Side-chain replacements in a minibinder against an arthropod beta-N-acetylhexosaminidase

Target sequence: MDQLEDFHKLVHLDLKGAPPRMSYYEQIFPIISSFGATGLLVEYEDMFPYHDKLAHLKTPHAYTREDILKLHELAAKSNLIIIPLMQTFGHFEFVLKHDENRAVREVESYPNTLCPTHPDSFPLVTELLTQIMNLHLIDKYLHIGADEVGISLGY

Starting sequence of the 68-residue minibinder: GLEEFEAAARKIADLMPEMVDGPISDIEPSIEKKVDEDFVRLVLSAIDKETGETKSTITFYLPKEEAN

Computed backbone of the complex, before any changes:
């Protein structure tokens, strides 16, 4: 447990609500790094520039593709890796709250849990992961240690 | 140790009103310390002053051996 966190000391950024502007990151990333953090665990929720069949998931305030690229640039300047976090363990409200996705709810009246046996569930999750990862693999300094990220979420 | 960790968290929280554009800040920063089995967590929350809703959060994890 402690050994995995010694590889990457992560600071969790949850972007629910008001995603910070890039100038805020310019100020805080050096502070975060100077304390010994080596990475950011970024939970975008509906603040990611989802597109095509997922375009309805994003808010008007969501980051653009250019914002995501700037975020990576600023993190790299402070020697911070970015590990994206997508909640799929019953905290899927940002997707399931939309009527377009009602059919894949585990319980129709509760928009927090995905039905794992519905034929559209796997394609939906796969598309989400694909869109997120396409903006986290381009720069080659995205570390693909996503399995290590789940441990820091646990508590 | 922990005192330096909390000072860094305070600096970051104090900058939260600059998270948004414009001359008016609706953000009130909050810091909460939570002690878990293996970690001390400092949870920094940007709180909307009008609604009381939590906007963004930043969470620092400090292993207990570094909290002394």
């Amino acid at each position: 447990m402690d050994q995995l966190e010694d590889f990457h000391k992560l600071v969790h950024l949850d972007l629910k609500g008001a995603p910070p502007r890039m100038s805020y990151y310019e100020q805080i990333f050096p502070i975060i790094s100077s304390f010994g953090a080596t990475g950011l665990l970024v939970e975008y929720e509906d603040m990611f520039p989802y597109h095509d069949k997922l375009a309805h998931l994003k808010t008007p305030h969501a980051y653009t593709r250019e914002d995501i690229l700037k975020l990576h640039e600023l993190a790299a300047k402070s020697n911070l890796i970015i590990i994206p976090l997508m909640q799929t363990f019953g905290h899927f409200e940002f997707v399931l709250k939309h009527d377009e996705n009602r059919a894949v709810r585990e319980v129709e009246s509760y928009p927090n849990t995905l039905c794992p046996t519905h034929p559209d569930s796997f394609p939906l999750v796969t598309e989400l992961l694909t869109q997120i990862m396409n903006l986290h693999l381009i720069d080659k300094y995205l570390h693909i240690g996503a399995d290590e990220v789940g441990i820091s979420l646990g508590y | 140790g922990l005192e330096e960790f909390e000072a860094a968290a305070r600096k970051i929280a104090d900058l939260m009103p600059e998270m948004v554009d414009g001359p008016i800040s609706d953000i009130e920063p909050s810091i909460e310390k939570k002690v878990d089995e293996d970690f001390v967590r400092l949870v920094l929350s940007a709180i909307d002053k009008e609604t009381g809703e939590t906007k963004s959060t930043i969470t620092f994890y400090l292993p207990k051996e570094e909290a002394n």

The site on the beta-N-acetylhexosaminidase comprised a strand (L10 to D14), the following loop (L15 to R21) and a helical face bearing Y24, Q27, I28, I31, I32 and F35. The binder's first helix lay against that face, the loop after it met target P20 and R21, and its third strand paired with the target strand through backbone hydrogen bonds from binder T57 and T59. All structures and changes in binding described here were predicted by a model, and none was measured experimentally. Each step was made on the best design up to that point, the parent sequence, and was compared with it.

In the first step, E18R+Y61I decreased predicted affinity. Binder E18, in the loop, had hydrogen-bonded to target Q27 and the backbone of target R21, whereas arginine found no steady partner. On the third strand, Y61 had only grazed target L10 and H12, and isoleucine grazed L10 alone. Either replacement could have been responsible, and neither was kept.

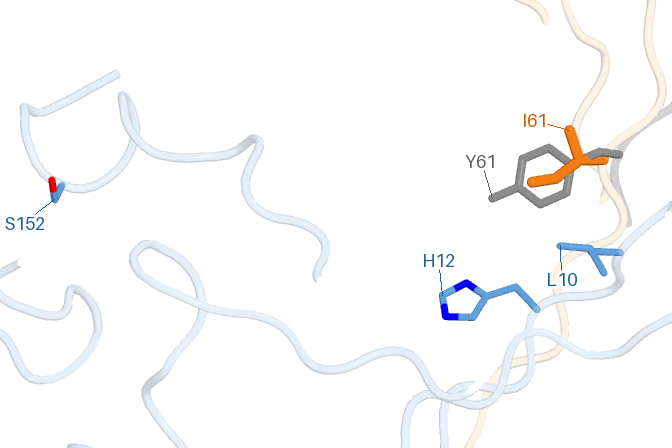
Y61I near target L10, H12 and S152, with the old side chain in gray, the new one in orange and target residues in blue. Only one of the repeated predictions is pictured each time, with dashes for its possible hydrogen bonds; the text goes by what most predictions agree on, which may be fewer bonds.

M19I+I58V was predicted to weaken binding. Binder M19 had rested on target P20 and Y24 and shared a backbone hydrogen bond with R21; isoleucine lay against target A18 and P19 instead. The binder loop rearranged, with P17 reaching target Y24, E18 taking over the backbone bond and D21 losing its salt bridge to target R21. On the strand, the shorter V58 kept target L13 but no longer reached Y24.

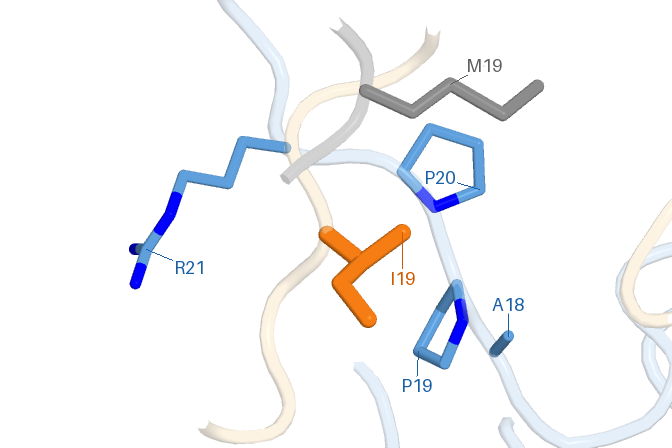
M19I beside target A18, P19, P20 and R21, with the old binder laid onto the new pose.

With L15E+F39M, predicted affinity fell sharply. Binder L15, in the first helix, had packed against target Y24 and Q27, which glutamate scarcely touched, and the bond from binder E18 to Q27 also disappeared. Position 39, on the second strand, had no steady target contact in either form. Placing a charge beside a largely nonpolar surface was the likelier cause, although an effect of F39M on the fold could not be excluded.

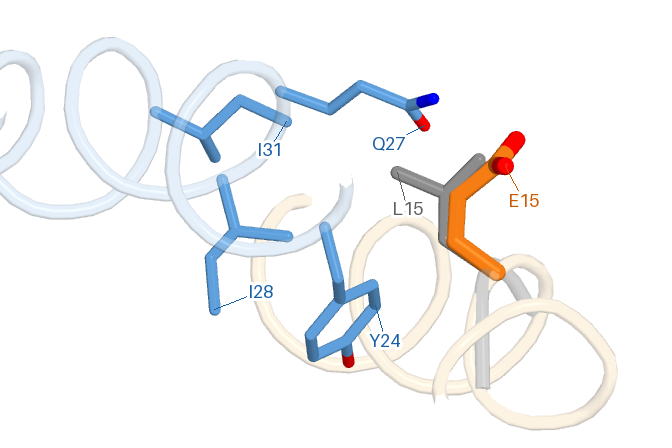
L15E facing target Y24, Q27, I28 and I31.

L15F+F39L made the design less likely to bind, by the model. Phenylalanine retained target Y24 and Q27 and extended to I28 and I31, while binder Y61 settled against target H12. Position 39 again made no steady contact. The added packing did not explain the decline, which might have reflected a poorly fitting ring or a change within the binder.

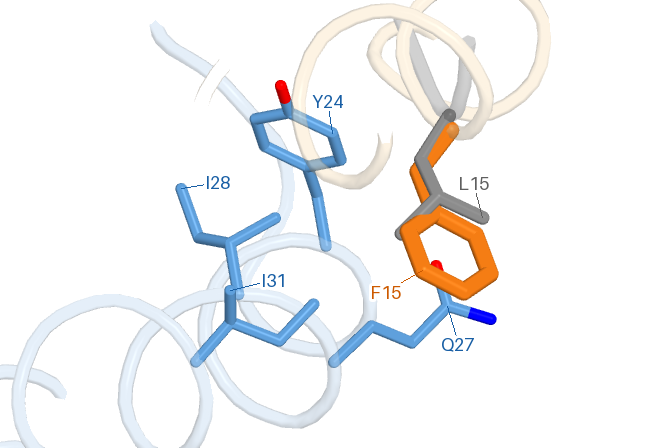
L15F among target Y24, Q27, I28 and I31.

G1L+M19I was predicted to weaken binding greatly. The model could not place this variant with confidence, so its contacts could not be interpreted. Binder G1 had made no steady contact, while M19 had touched target P20, R21 and Y24. Both variants containing I19 had thus fared poorly, hinting that a beta-branched residue suited this loop badly, but neither tested it alone.

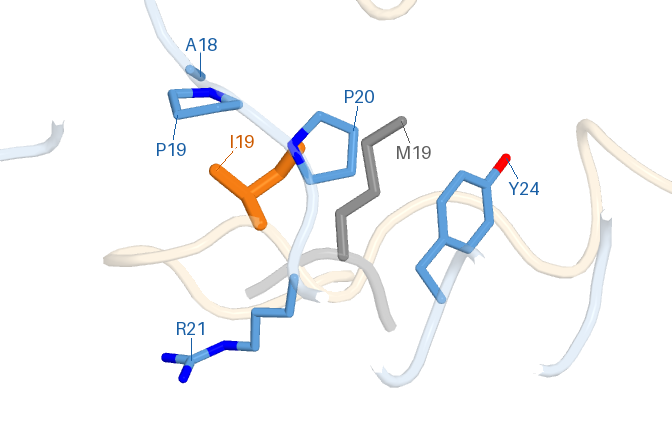
M19I with target A18, P19, P20, R21 and Y24.

D21Q+I58F left predicted affinity about the same, and the parent sequence was retained. Glutamine exchanged the salt bridge of binder D21 for simple packing against target R21. The larger F58 added target V11 and I28 to its contacts with L13 and Y24, while binder K11 lost target I31. Gains and losses may have cancelled, or each may have mattered little.

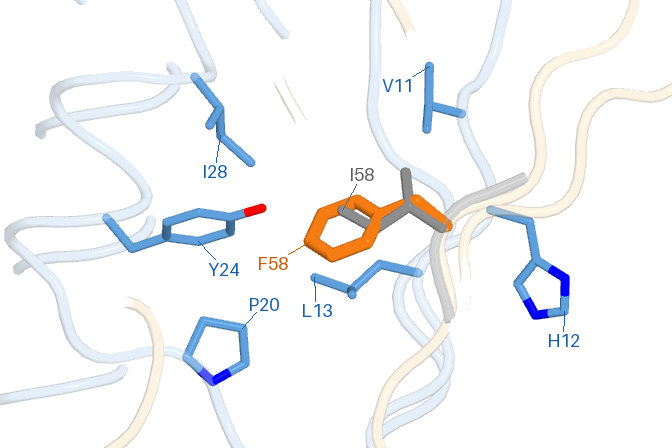
I58F surrounded by target V11, H12, L13, P20, Y24 and I28.

F5M increased predicted affinity and was carried into the parent sequence. Near the start of the first helix, methionine packed on target F35 just as phenylalanine had, and binder K11 lost its contact with target I31. The contacts offered no clear explanation, though a flexible nonpolar chain may have fitted against the target ring more easily than a second rigid ring.

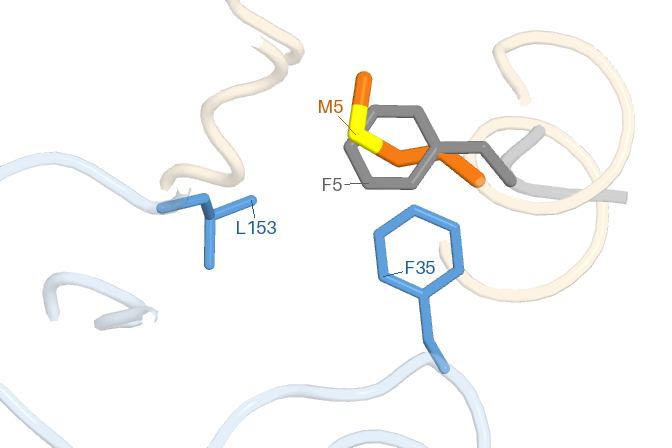
F5M next to target F35 and L153.

After I12H, the design was far less likely to bind, by the model, and no reliable pose emerged. Binder I12 had sat in the middle of the helical interface, packing on target I28, I31 and I32 while hydrogen-bonding to Y24 through its backbone. A polar imidazole ring was probably a poor match for this cluster of aliphatic side chains.

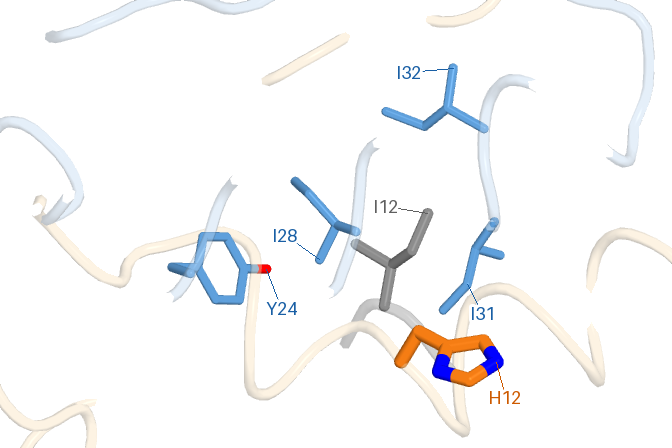
I12H near target Y24, I28, I31 and I32, with the variant laid onto the earlier design's pose.

E18R+M19R made little difference to predicted binding and was not adopted. Neither arginine held a steady contact, so the loop gave up the links these positions had made to target P20, R21, Y24 and Q27. Binder S56 also lost its bond to target A18, and F60 its packing on I32. However, binder M16 and P17 now lay on target Y24, and V20 on A18, suggesting that neighboring residues could compensate.

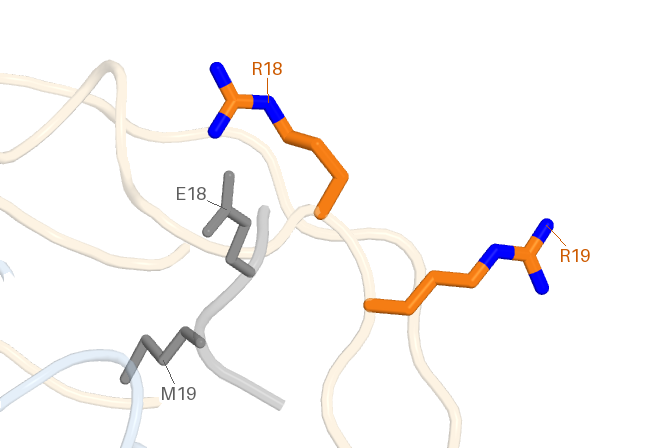
M19R and E18R, with the old binder laid onto the new pose and no target residue close enough to be drawn.

Predicted affinity decreased with M5R+S56G. Arginine still packed on target F35, but brought a charge to a nonpolar contact. On the third strand, binder S56 had hydrogen-bonded to the backbone of target A18, whereas glycine formed a backbone bond with target K16. Binder K11 regained target I31, and I12 lost I32. The charge and the greater flexibility of glycine were both plausible costs.

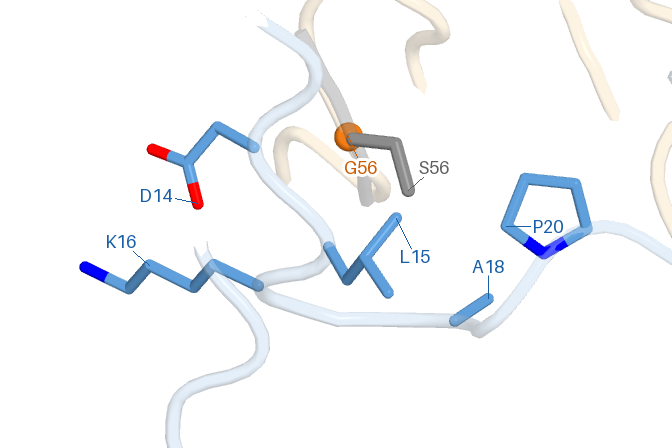
S56G beside target D14, L15, K16, A18 and P20.

I12Q lowered predicted affinity substantially. Glutamine preserved the backbone bond to target Y24 and the packing on I28 and I31, but not on I32. Binder L15 and E18 both lost target Q27, and new contacts from binder V20, S56 and I58 evidently did not make up the difference. As with histidine, the likely penalty was burying a polar group among isoleucines with no partner for its hydrogen bonds.

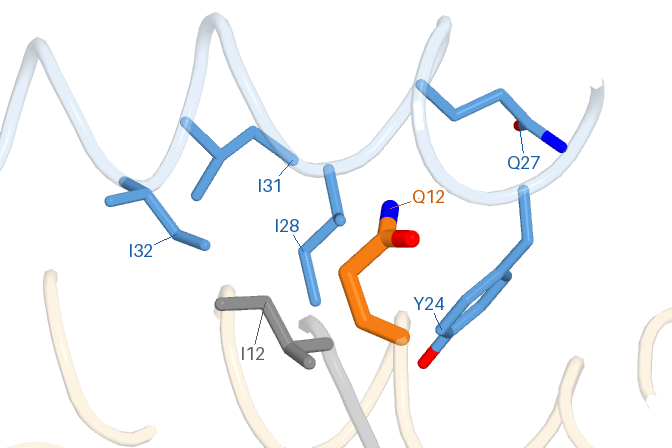
I12Q facing target Y24, Q27, I28, I31 and I32.

E18Q had no appreciable effect on predicted affinity, and the parent sequence stood. Glutamine kept the backbone-mediated bond to target R21 but lost the bond to Q27. This single replacement indicated that neither the Q27 bond nor a negative charge at binder position 18 contributed much.

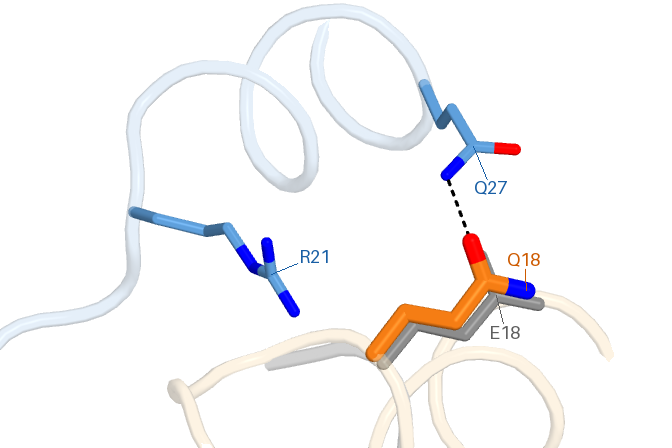
E18Q with target R21 and Q27.

L15F+Y61W was predicted to weaken binding. Phenylalanine again spread onto target I28 and I31, and binder M16 gained target Y24. Binder Y61 had packed on target L153 in the current parent sequence, whereas tryptophan only brushed L10. F15 had now accompanied a decline with two different partners, which suggested, without isolating the effect, that leucine fitted better.

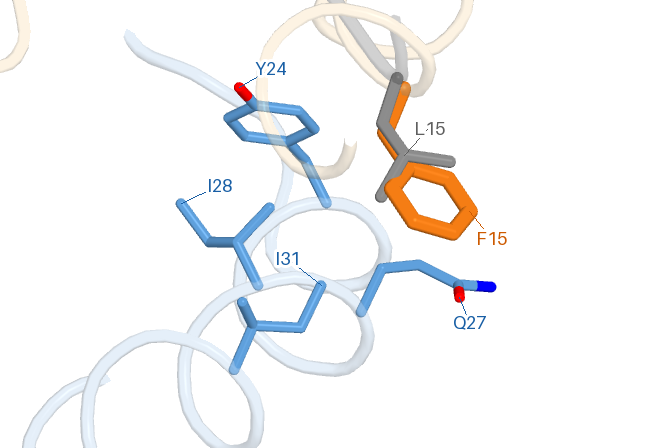
L15F against target Y24, Q27, I28 and I31.

With M5F+K55L, the design was about as likely to bind as before, by the model, and the pair was set aside. The restored phenylalanine packed on target F35. On the third strand, binder K55 had formed backbone bonds with target K16, G17 and A18 and packed on the latter two; leucine lost the K16 bond and the G17 packing. Since methionine had been preferred at position 5, K55L may have offset a cost of the reversion.

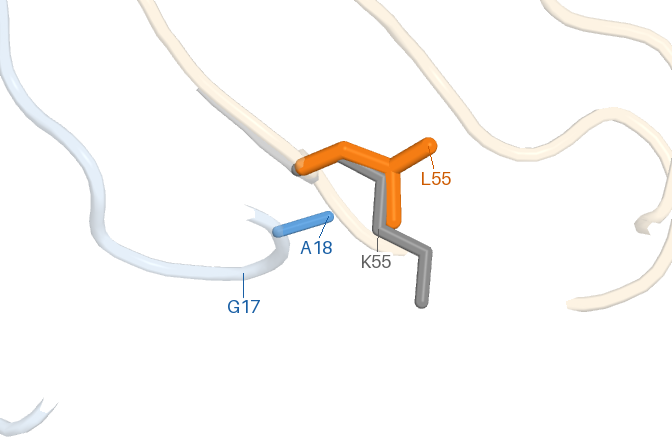
K55L beside target G17 and A18.

I12N+P63V brought a large decrease in predicted affinity, and the complex could not be modelled confidently. Binder P63, on the third strand, had made no steady target contact, while I12 had been nested among target I28, I31 and I32. The result matched those for histidine and glutamine, pointing again to polarity at position 12, although P63V might have contributed.

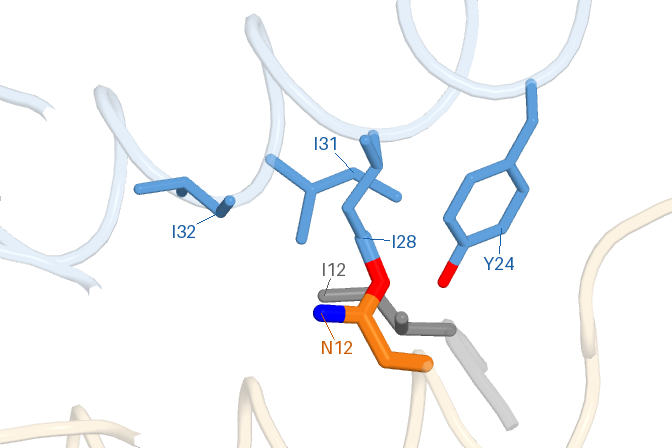
I12N near target Y24, I28, I31 and I32.

K55L+S56T was predicted to strengthen binding, and both replacements entered the parent sequence. Leucine packed on target G17 and A18 without the backbone bonds seen for lysine. Threonine preserved serine's hydrogen bond to the backbone of target A18 and added packing on P20. Its extra methyl group and its preference for strands could have helped, but the gain could be assigned only to the pair.

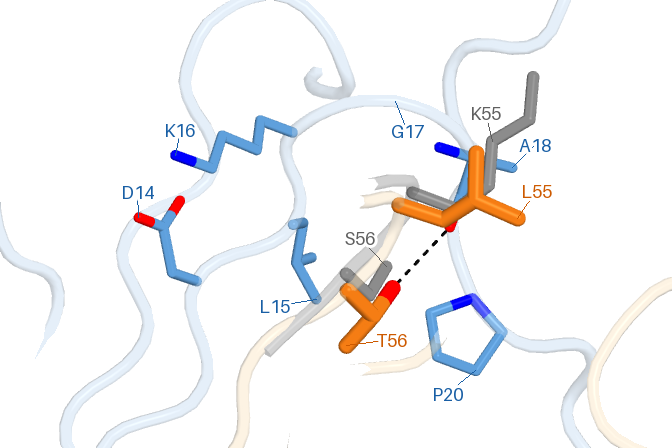
K55L and S56T along target D14, L15, K16, G17, A18 and P20.

Predicted affinity increased with I12V+S25A, which became the parent sequence. Valine kept the backbone bond to target Y24 and packed on I28 and I31, though it fell short of I32, and binder L55 lost target A18. Loop position 25 had no steady target contact before or after. These contacts did not account for the gain, for which neither replacement could be credited alone. Valine lost I32 just as glutamine had, which supported polarity as the reason for glutamine's decline.

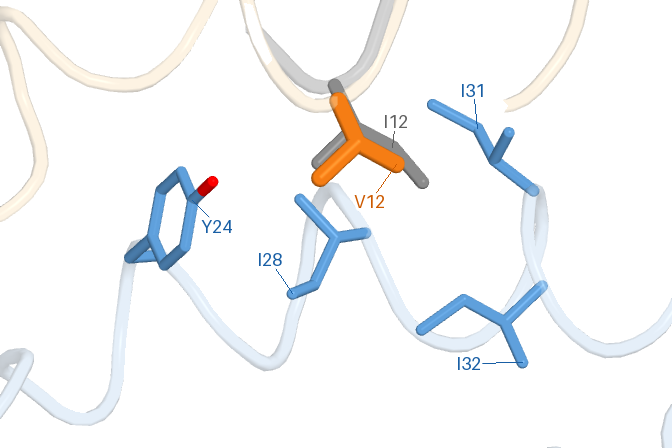
I12V facing target Y24, I28, I31 and I32.

E50D left predicted binding essentially unchanged and was not kept. Neither glutamate nor the shorter aspartate made steady contact with the target from this binder loop, consistent with a position outside the interface.

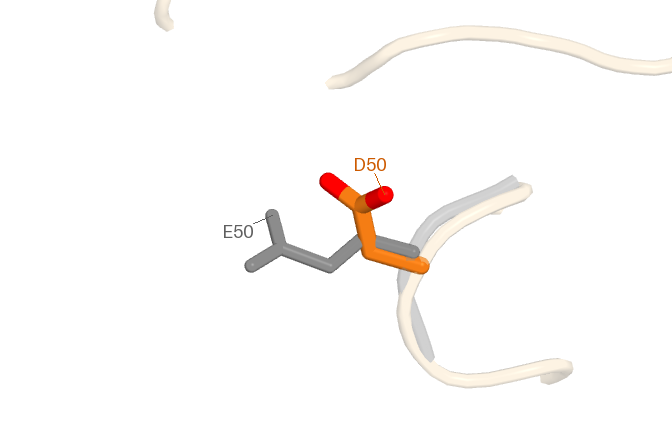
E50D, with no target residue close enough to be drawn.

The best design overall carried F5M+I12V+S25A+K55L+S56T. Its interface was modelled with confidence, and its predicted affinity was far above that of the starting design.

Final sequence: GLEEMEAAARKVADLMPEMVDGPIADIEPSIEKKVDEDFVRLVLSAIDKETGETLTTITFYLPKEEAN

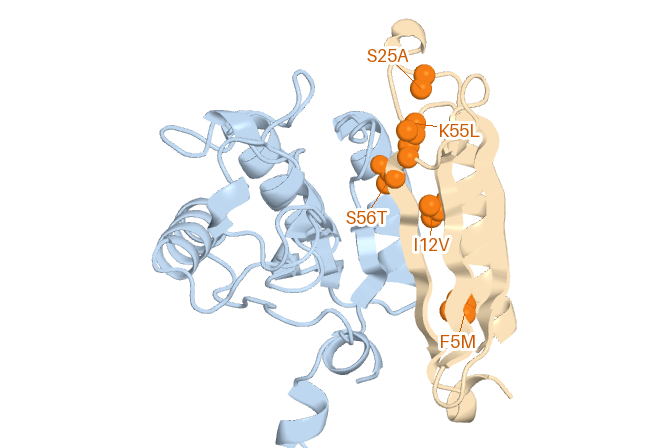
The whole final complex, with the target in pale blue, the binder in pale orange and side chains that differ from the start as orange spheres.

Taken together, the predictions favored a nonpolar helical face on the binder, with methionine at position 5 against target F35, valine or isoleucine at 12 against I28 and I31, and leucine at 15 against Y24 and Q27. They also favored L55 and T56 together along the target loop from G17 to P20. The best design kept the backbone pairing of binder T57 and T59 with target D14 and H12, flanked by nonpolar I58 and F60, and the salt bridges from binder D21 and E66 to target R21 and K9, although of these residues only D21 and I58 were varied. Binder positions 18 and 50 tolerated conservative replacements. The clearest thing to avoid was a polar side chain at binder position 12. Variants with E15, F15, I19, R5 or G56 were also predicted to bind more weakly, though each was tested only alongside another replacement, and broader contact from a larger side chain did not in itself signal higher predicted affinity.